The target was a bacterial glycosyl transferase of family 1 (possibly a single domain of it).

Target sequence: MKKIALIGNYPPRKCGIATFTHDLNEGLKAAGVLMVVIAINDGIARYDYPDDVGLQIEQNEIASYINAAYYLNTNEFDAIILQHEFGIFGGPDGQHVIQLLRRLRIPVITTFHTILDDPSDSTAKKFF

Starting nanobody, numbered sequentially rather than by an antibody scheme: QVQLVESGGGLVQAGGSLRLSCAASGFTFSRTMMHWYRQAPGKEREWVAAISPSGGNTHYADSVKGRFTISRDNAKNTVYLQMNSLKPEDTAVYYCNVLARPSGRVYEQYWGQGTQVTVSS

Computed backbone of the complex, before any changes:
Amino acid sequence: MKKIALIGNYPPRKCGIATFTHDLNEGLKAAGVLMVVIAINDGIARYDYPDDVGLQIEQNEIASYINAAYYLNTNEFDAIILQHEFGIFGGPDGQHVIQLLRRLRIPVITTFHTILDDPSDSTAKKFF
Amino acid sequence: QVQLVESGGGLVQAGGSLRLSCAASGFTFSRTMMHWYRQAPGKEREWVAAISPSGGNTHYADSVKGRFTISRDNAKNTVYLQMNSLKPEDTAVYYCNVLARPSGRVYEQYWGQGTQVTVSS
Repeated sequence: MKKIALIGNYPPRKCGIATFTHDLNEGLKAAGVLMVVIAINDGIARYDYPDDVGLQIEQNEIASYINAAYYLNTNEFDAIILQHEFGIFGGPDGQHVIQLLRRLRIPVITTFHTILDDPSDSTAKKFF
Repeated sequence: QVQLVESGGGLVQAGGSLRLSCAASGFTFSRTMMHWYRQAPGKEREWVAAISPSGGNTHYADSVKGRFTISRDNAKNTVYLQMNSLKPEDTAVYYCNVLARPSGRVYEQYWGQGTQVTVSS
């Protein structure tokens, strides 16, 4: 069984990336992948995450990225999926994520996002 | 309750050395990564160093690399910062820091009260 970590914004945090990350996690679990979510916190609210979230990164705290690298390297993950969007990682020009990436010793698959609206949403631009 | 208590700060001449200690309680210290930060007057808090739970992996800010050494003693629940070749720009309050989850699955950030280091020229 493959074990994959999924890094990104996640519900109940509300944004298009969180919805995408949730749907991807559900799809991979349905395919038989052992999944752990690494949720990104914006520092504004405390989120009551579901059990899928095994670790949280504080967007603006470099220590949390270093901690995440240690966690990922020592918990037998086969790969990491990084949900990348402008502005979701902290530090100058989003540079804190580099402290994570330079320390990782396992394969990283990076997804560059376009924000996707719910296809059923009549008040926003829809993508299907 | 998570508690972090720093000690070992003081006044030292440039080129000198100090060893800081941080006594920790209220979480499983031996399974937790530990950090040092510092804050100089009028500046934002700056990350300094990190050490893995076993002590086998250490990380340093570029400004202190080669001069500072982080270590830990898991039997004493204590993390250390050995500071050598001190410079006036190292003058700051030094803080121990942990991301821990003492009562749940959510990691939270905890800080000590800090210890003052003053490096005179």

All structures and binding effects here were computed, not measured.

Round 1 was Leu99Ile in CDR3, where the leucine rested against Ala63 and Ser64 on a target helix. The Leu99Ile form was predicted to grip the target more tightly, and it became the template, the design that further changes were made on. Isoleucine touched the same residues, so the contacts did not explain the gain. Its branched shape may simply have fitted better.

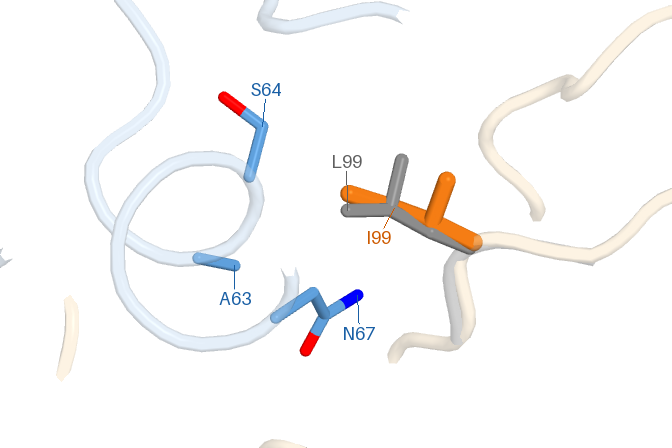
Leu99Ile beside target Ala63, Ser64 and Asn67, with the old side chain gray, the new one orange and target residues blue. Each close-up shows one of several predicted models, with close polar atoms joined by dashes; some don't hold up in repeat predictions, and the text doesn't count them.

Round 2 was Met33Phe/Tyr107Thr. Met33 in CDR1 lay against the target's helical Ile66, Asn67 and Tyr70, and Tyr107 in CDR3 against its strand residue Leu55. Compared with the template, predicted binding was far worse, with no reliable pose. A rigid ring may not have fitted where flexible methionine did, or threonine may have been too small to replace tyrosine.

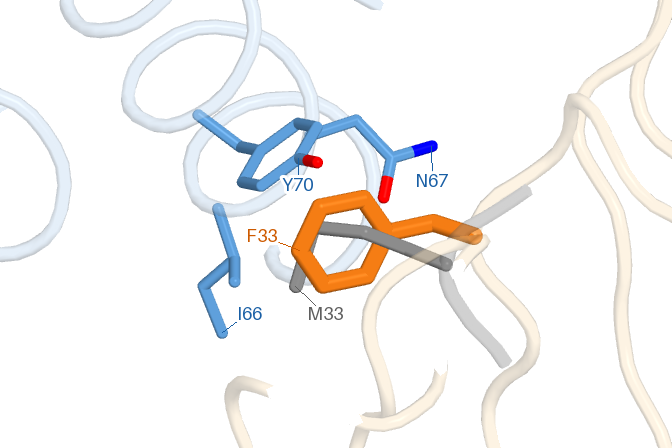
Met33Phe with target Ile66, Asn67 and Tyr70.

Round 3 tried Ser52Asn/Val106Thr. Ser52 in CDR2 sat against target Tyr70, while Val106 in CDR3 only grazed target Arg46. This variant showed a large loss in computed affinity and could not be placed with confidence. Asparagine might have crowded the Tyr70 ring, though the more polar residue at 106 could also have contributed.

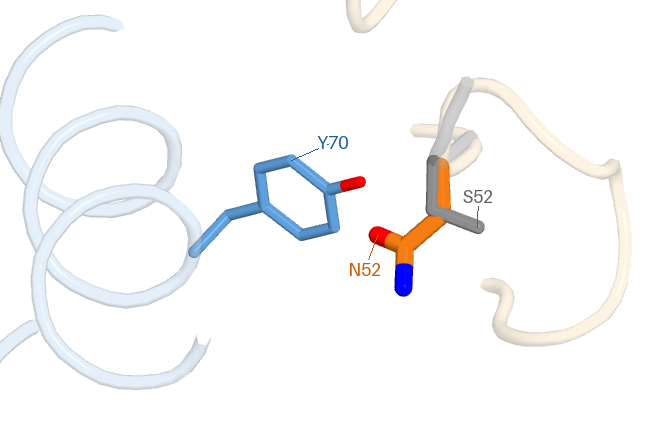
Ser52Asn next to target Tyr70.

Round 4 combined Ser54Gly/Tyr107Arg. The binder's Ser54 in CDR2 had no lasting contact, and Tyr107 leaned on target Leu55. The modelled grip was much weaker, and the binding position was uncertain. Putting a charge against leucine was the more obvious suspect, but glycine could also have loosened CDR2.

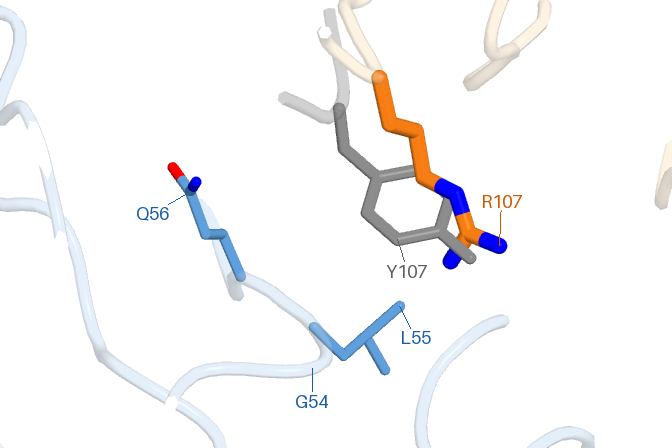
Tyr107Arg laid onto the earlier design's pose, near target Gly54, Leu55 and Gln56.

Round 5 was Met33Gly/Tyr107Ala, at the positions touching the target's Ile66, Asn67 and Tyr70 and its Leu55, respectively. Against the template, the prediction came out far worse and gave no trustworthy complex. Both changes removed most or all of a large side chain, which probably cost buried surface.

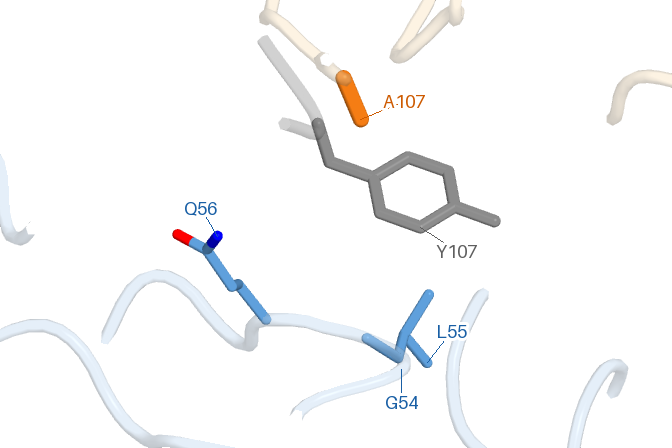
Tyr107Ala laid onto the earlier design's pose, near target Gly54, Leu55 and Gln56.

Round 6 made a single change, Ala50Pro, at a CDR2 residue that just brushed target Ile66. Predicted affinity fell sharply, and no dependable pose emerged. So faint a contact hardly accounted for that. Proline lacks a backbone NH and restricts the chain, so it more likely distorted the strand leading into CDR2.

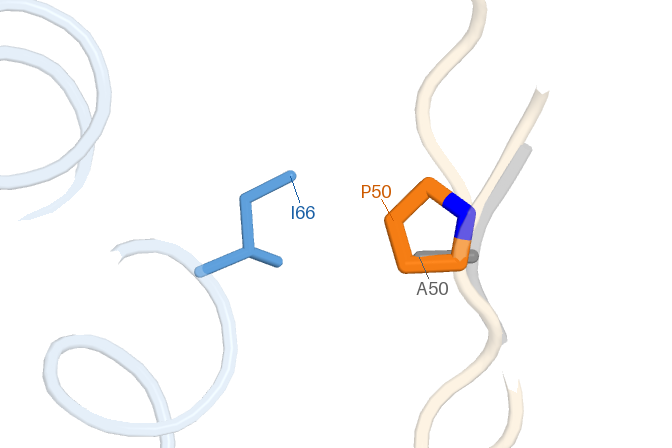
Ala50Pro laid onto the earlier design's pose, beside target Ile66.

Round 7 was Arg105Ala/Glu108Pro, both in CDR3. Arg105 formed a salt bridge with Asp48 in a target loop, and Glu108 formed one with Arg46 in the same loop. This form was predicted to hold the target less tightly. Ala105 only skimmed target Tyr47, Asp48 and Gln56, and Pro108 kept no stable contact. Losing the charge pairs was the likely cost, although proline may also have reshaped CDR3.

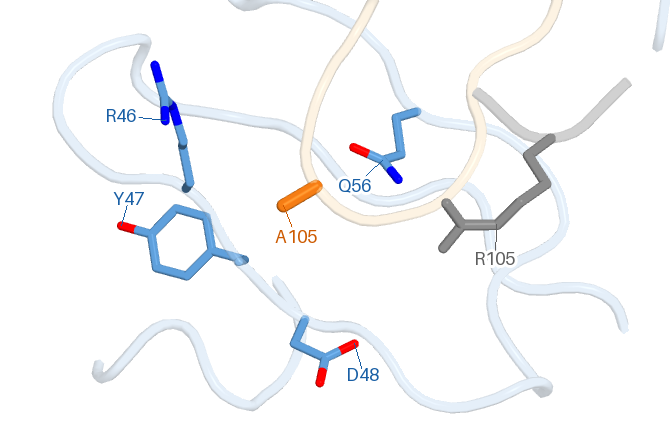
Arg105Ala with the old binder laid onto the new pose, near target Arg46, Tyr47, Asp48 and Gln56.

Round 8 tested Glu108Asp, shortening the side chain that paired with target Arg46. Predicted binding was about equivalent, and the template stayed as it was. Aspartate still made the salt bridge, which suggested that charge mattered more here than length.

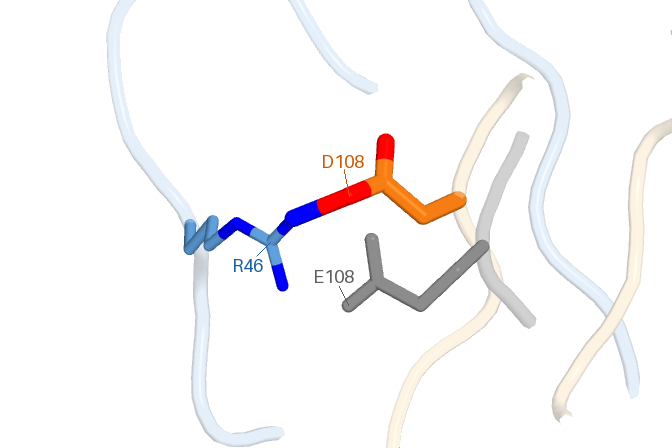
Glu108Asp facing target Arg46.

Round 9 was Asn97Arg at the base of CDR3, where asparagine lightly touched target Ala63. The variant had a large loss in predicted affinity and no convincing pose. The binder's His35, Tyr37 and Ile99 already surrounded that alanine, so there was probably little room for a long, charged side chain.

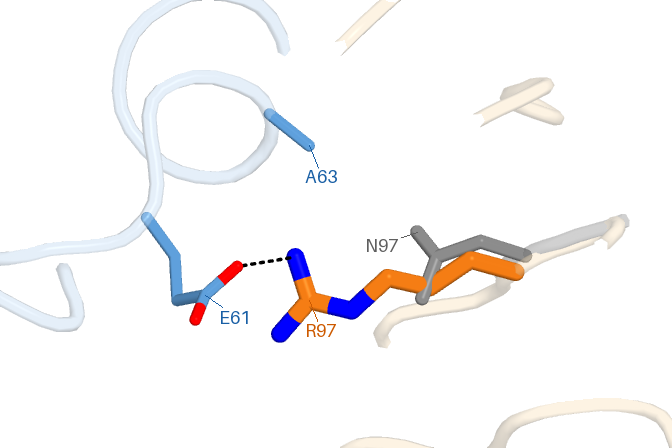
Asn97Arg with target Glu61 and Ala63.

Round 10 paired Pro53Tyr/Gln109His. Pro53 in CDR2 lay against target Tyr70, and Gln109 in CDR3 against the target's loop residue Glu61. The computed grip was far weaker, with the placement left uncertain. Tyrosine may have been too bulky, or CDR2 may have needed proline's stiffness, but the histidine could not be ruled out.

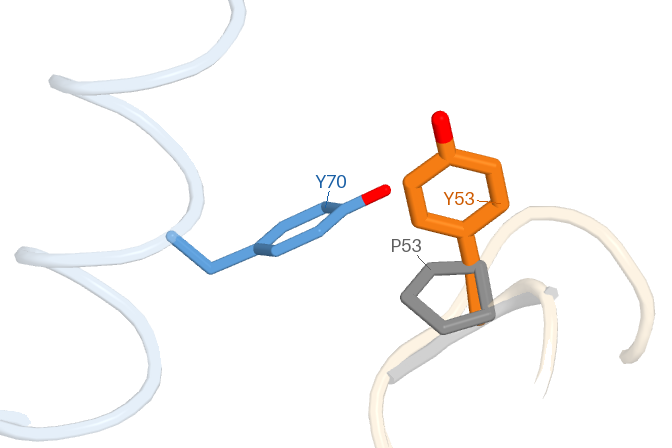
Pro53Tyr laid onto the earlier design's pose, beside target Tyr70.

Round 11 was Pro53Met/Tyr107Trp, replacing residues that touched target Tyr70 and Leu55, respectively. Relative to the template, the modelled result was much worse, again without a reliable pose. Both newcomers could offer hydrophobic surface, so shape was a likelier problem than polarity. Either the loss of proline or the larger ring could have been responsible.

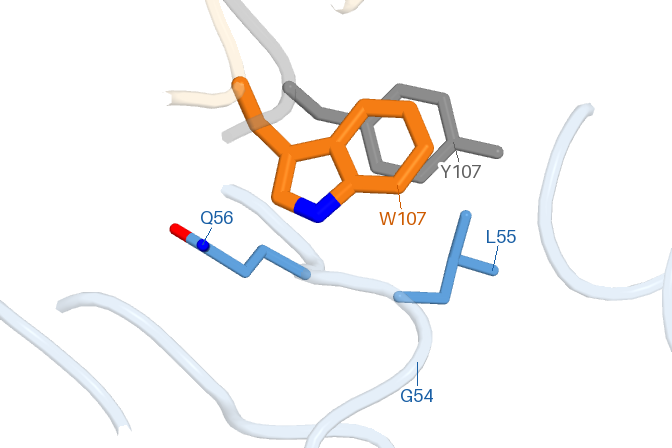
Tyr107Trp laid onto the earlier design's pose, near target Gly54, Leu55 and Gln56.

Round 12 tried Val106Tyr/Tyr107Arg in CDR3, where valine grazed target Arg46 and tyrosine rested on target Leu55. Computed affinity dropped steeply, and the complex was poorly defined. Every variant lacking Tyr107 had now fared badly, which hinted that it mattered, although it had never been changed alone.

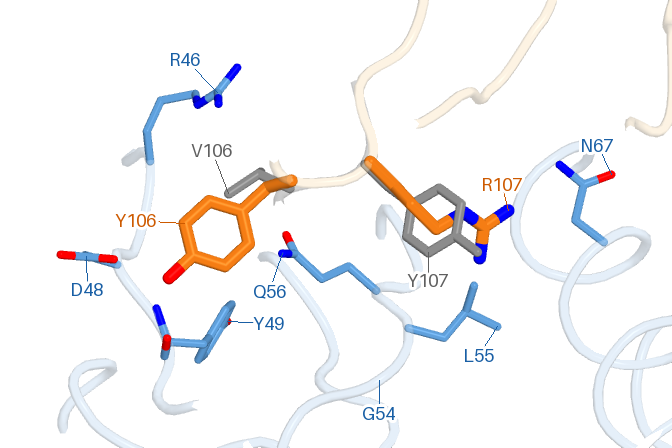
Val106Tyr/Tyr107Arg laid onto the earlier design's pose, with target Arg46, Asp48, Tyr49, Gly54, Leu55, Gln56 and Asn67.

Round 13 was Arg101Tyr/Val106Tyr. These CDR3 residues made only glancing contact, Arg101 with target Gly54 and Val106 with target Arg46. This form was predicted to grip far more tightly and became the template. Tyr101 lay against target Gln56 and hydrogen bonded to its backbone, while Tyr106 spread over target Arg46, Tyr47 and Asp48. The binder's Tyr107 moved from Leu55 to the target's Glu58 and Ser64. One possible drawback was that binder Lys65 came near the similarly charged target Arg102.

Tyrosine offers a broad ring and a hydroxyl, which probably suited these polar strand and loop surfaces, though neither change could be credited alone. Since Val106Tyr was also present in round 12, suspicion for that loss shifted toward Tyr107Arg.

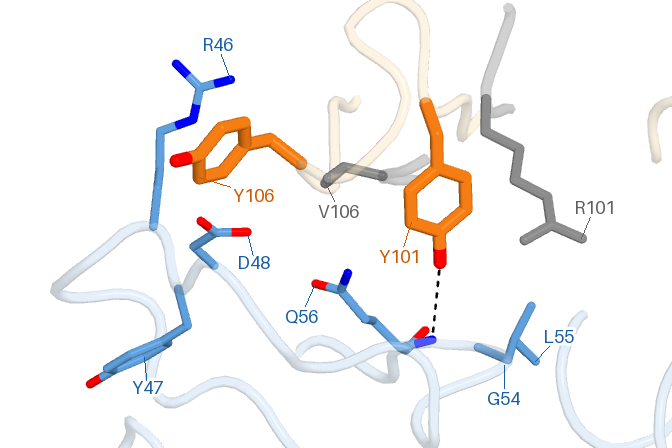
Arg101Tyr/Val106Tyr with target Arg46, Tyr47, Asp48, Gly54, Leu55 and Gln56.

Round 14 was Gln109Asn. In the template, Gln109 both hydrogen bonded to target Glu61 and lay against it. The prediction was essentially level with the template, so the change was not kept. Asparagine retained the hydrogen bond, while both it and the binder's Tyr37 stopped packing against Glu61. The bond apparently counted for more than the packing.

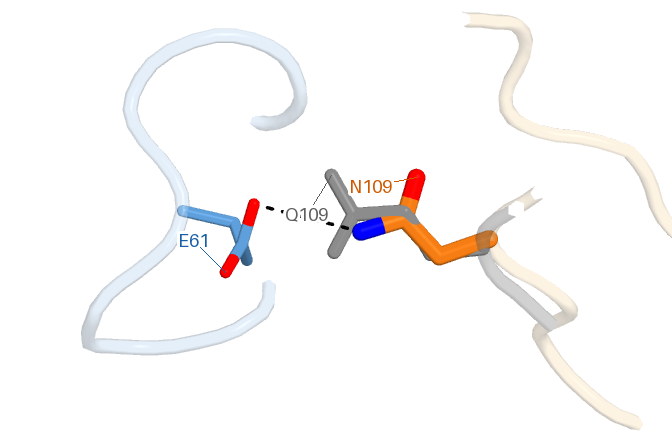
Gln109Asn beside target Glu61.

Round 15 combined His59Glu/Gln109Ser. His59 in CDR2 touched the target's helical Ile66 and Arg103 and hydrogen bonded to the latter, while Gln109 touched and bonded to target Glu61. The variant showed a gain in predicted affinity and became the template. Glu59 gave up Ile66 but formed a salt bridge with Arg103, and Ser109 kept the hydrogen bond to Glu61. The binder's Tyr107 now lay against Glu61 and bonded to it, whereas Tyr37 lost its contacts there and Met33 left target Ile66. The new charge pair was a plausible source of the gain, but the smaller serine may also have made room for Tyr107.

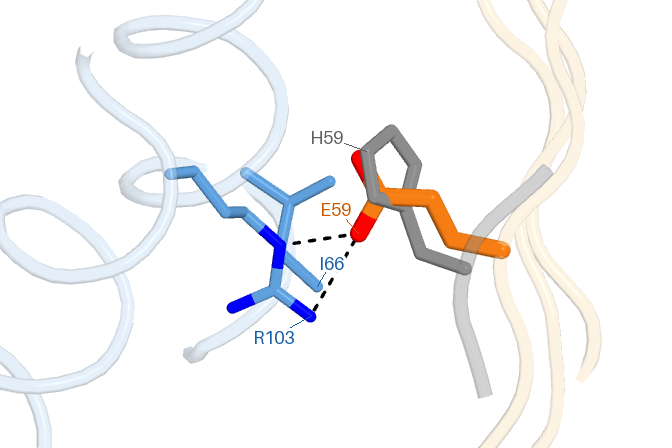
His59Glu with target Ile66 and Arg103.

The best design overall carried His59Glu/Leu99Ile/Arg101Tyr/Val106Tyr/Gln109Ser. It was predicted to bind far better than the starting nanobody, with a confidently modelled interface.

Final sequence: QVQLVESGGGLVQAGGSLRLSCAASGFTFSRTMMHWYRQAPGKEREWVAAISPSGGNTEYADSVKGRFTISRDNAKNTVYLQMNSLKPEDTAVYYCNVIAYPSGRYYESYWGQGTQVTVSS

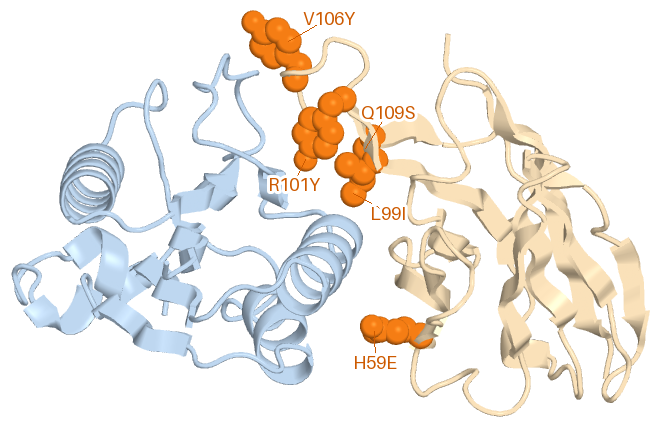
The whole final complex, with the target pale blue, the binder pale orange and side chains that differ from the start as orange spheres.

On the target's helical face from Ile62 to Tyr70, the predictions favored a close, mostly uncharged fit. The binder's framework residues Tyr37 and Trp47 covered Ile62, with Tyr37 also bonding to the Ala63 backbone. His35 hydrogen bonded to Asn67, Ile99 sat on Ala63 and Ser64, and Met33, Ser52 and Pro53 gathered around Tyr70.

Around that face, they favored complementary charges: glutamate at binder position 59 for target Arg103, either acidic residue at 108 for Arg46, and arginine at 105 for Asp48 and Asp51. They also favored tyrosines at 101, 106 and 107, covering the target's Gln56, its Arg46 to Asp48 loop, and its Glu58, Glu61 and Ser64. At 109, glutamine, asparagine and serine could all supply a hydrogen bond to target Glu61.

The predictions argued most directly against proline at binder position 50 and arginine at 97. They also discouraged removing the charges at 105 and 108 together, and replacing Met33, Ser52, Pro53 or Tyr107, though those four were only ever changed in pairs.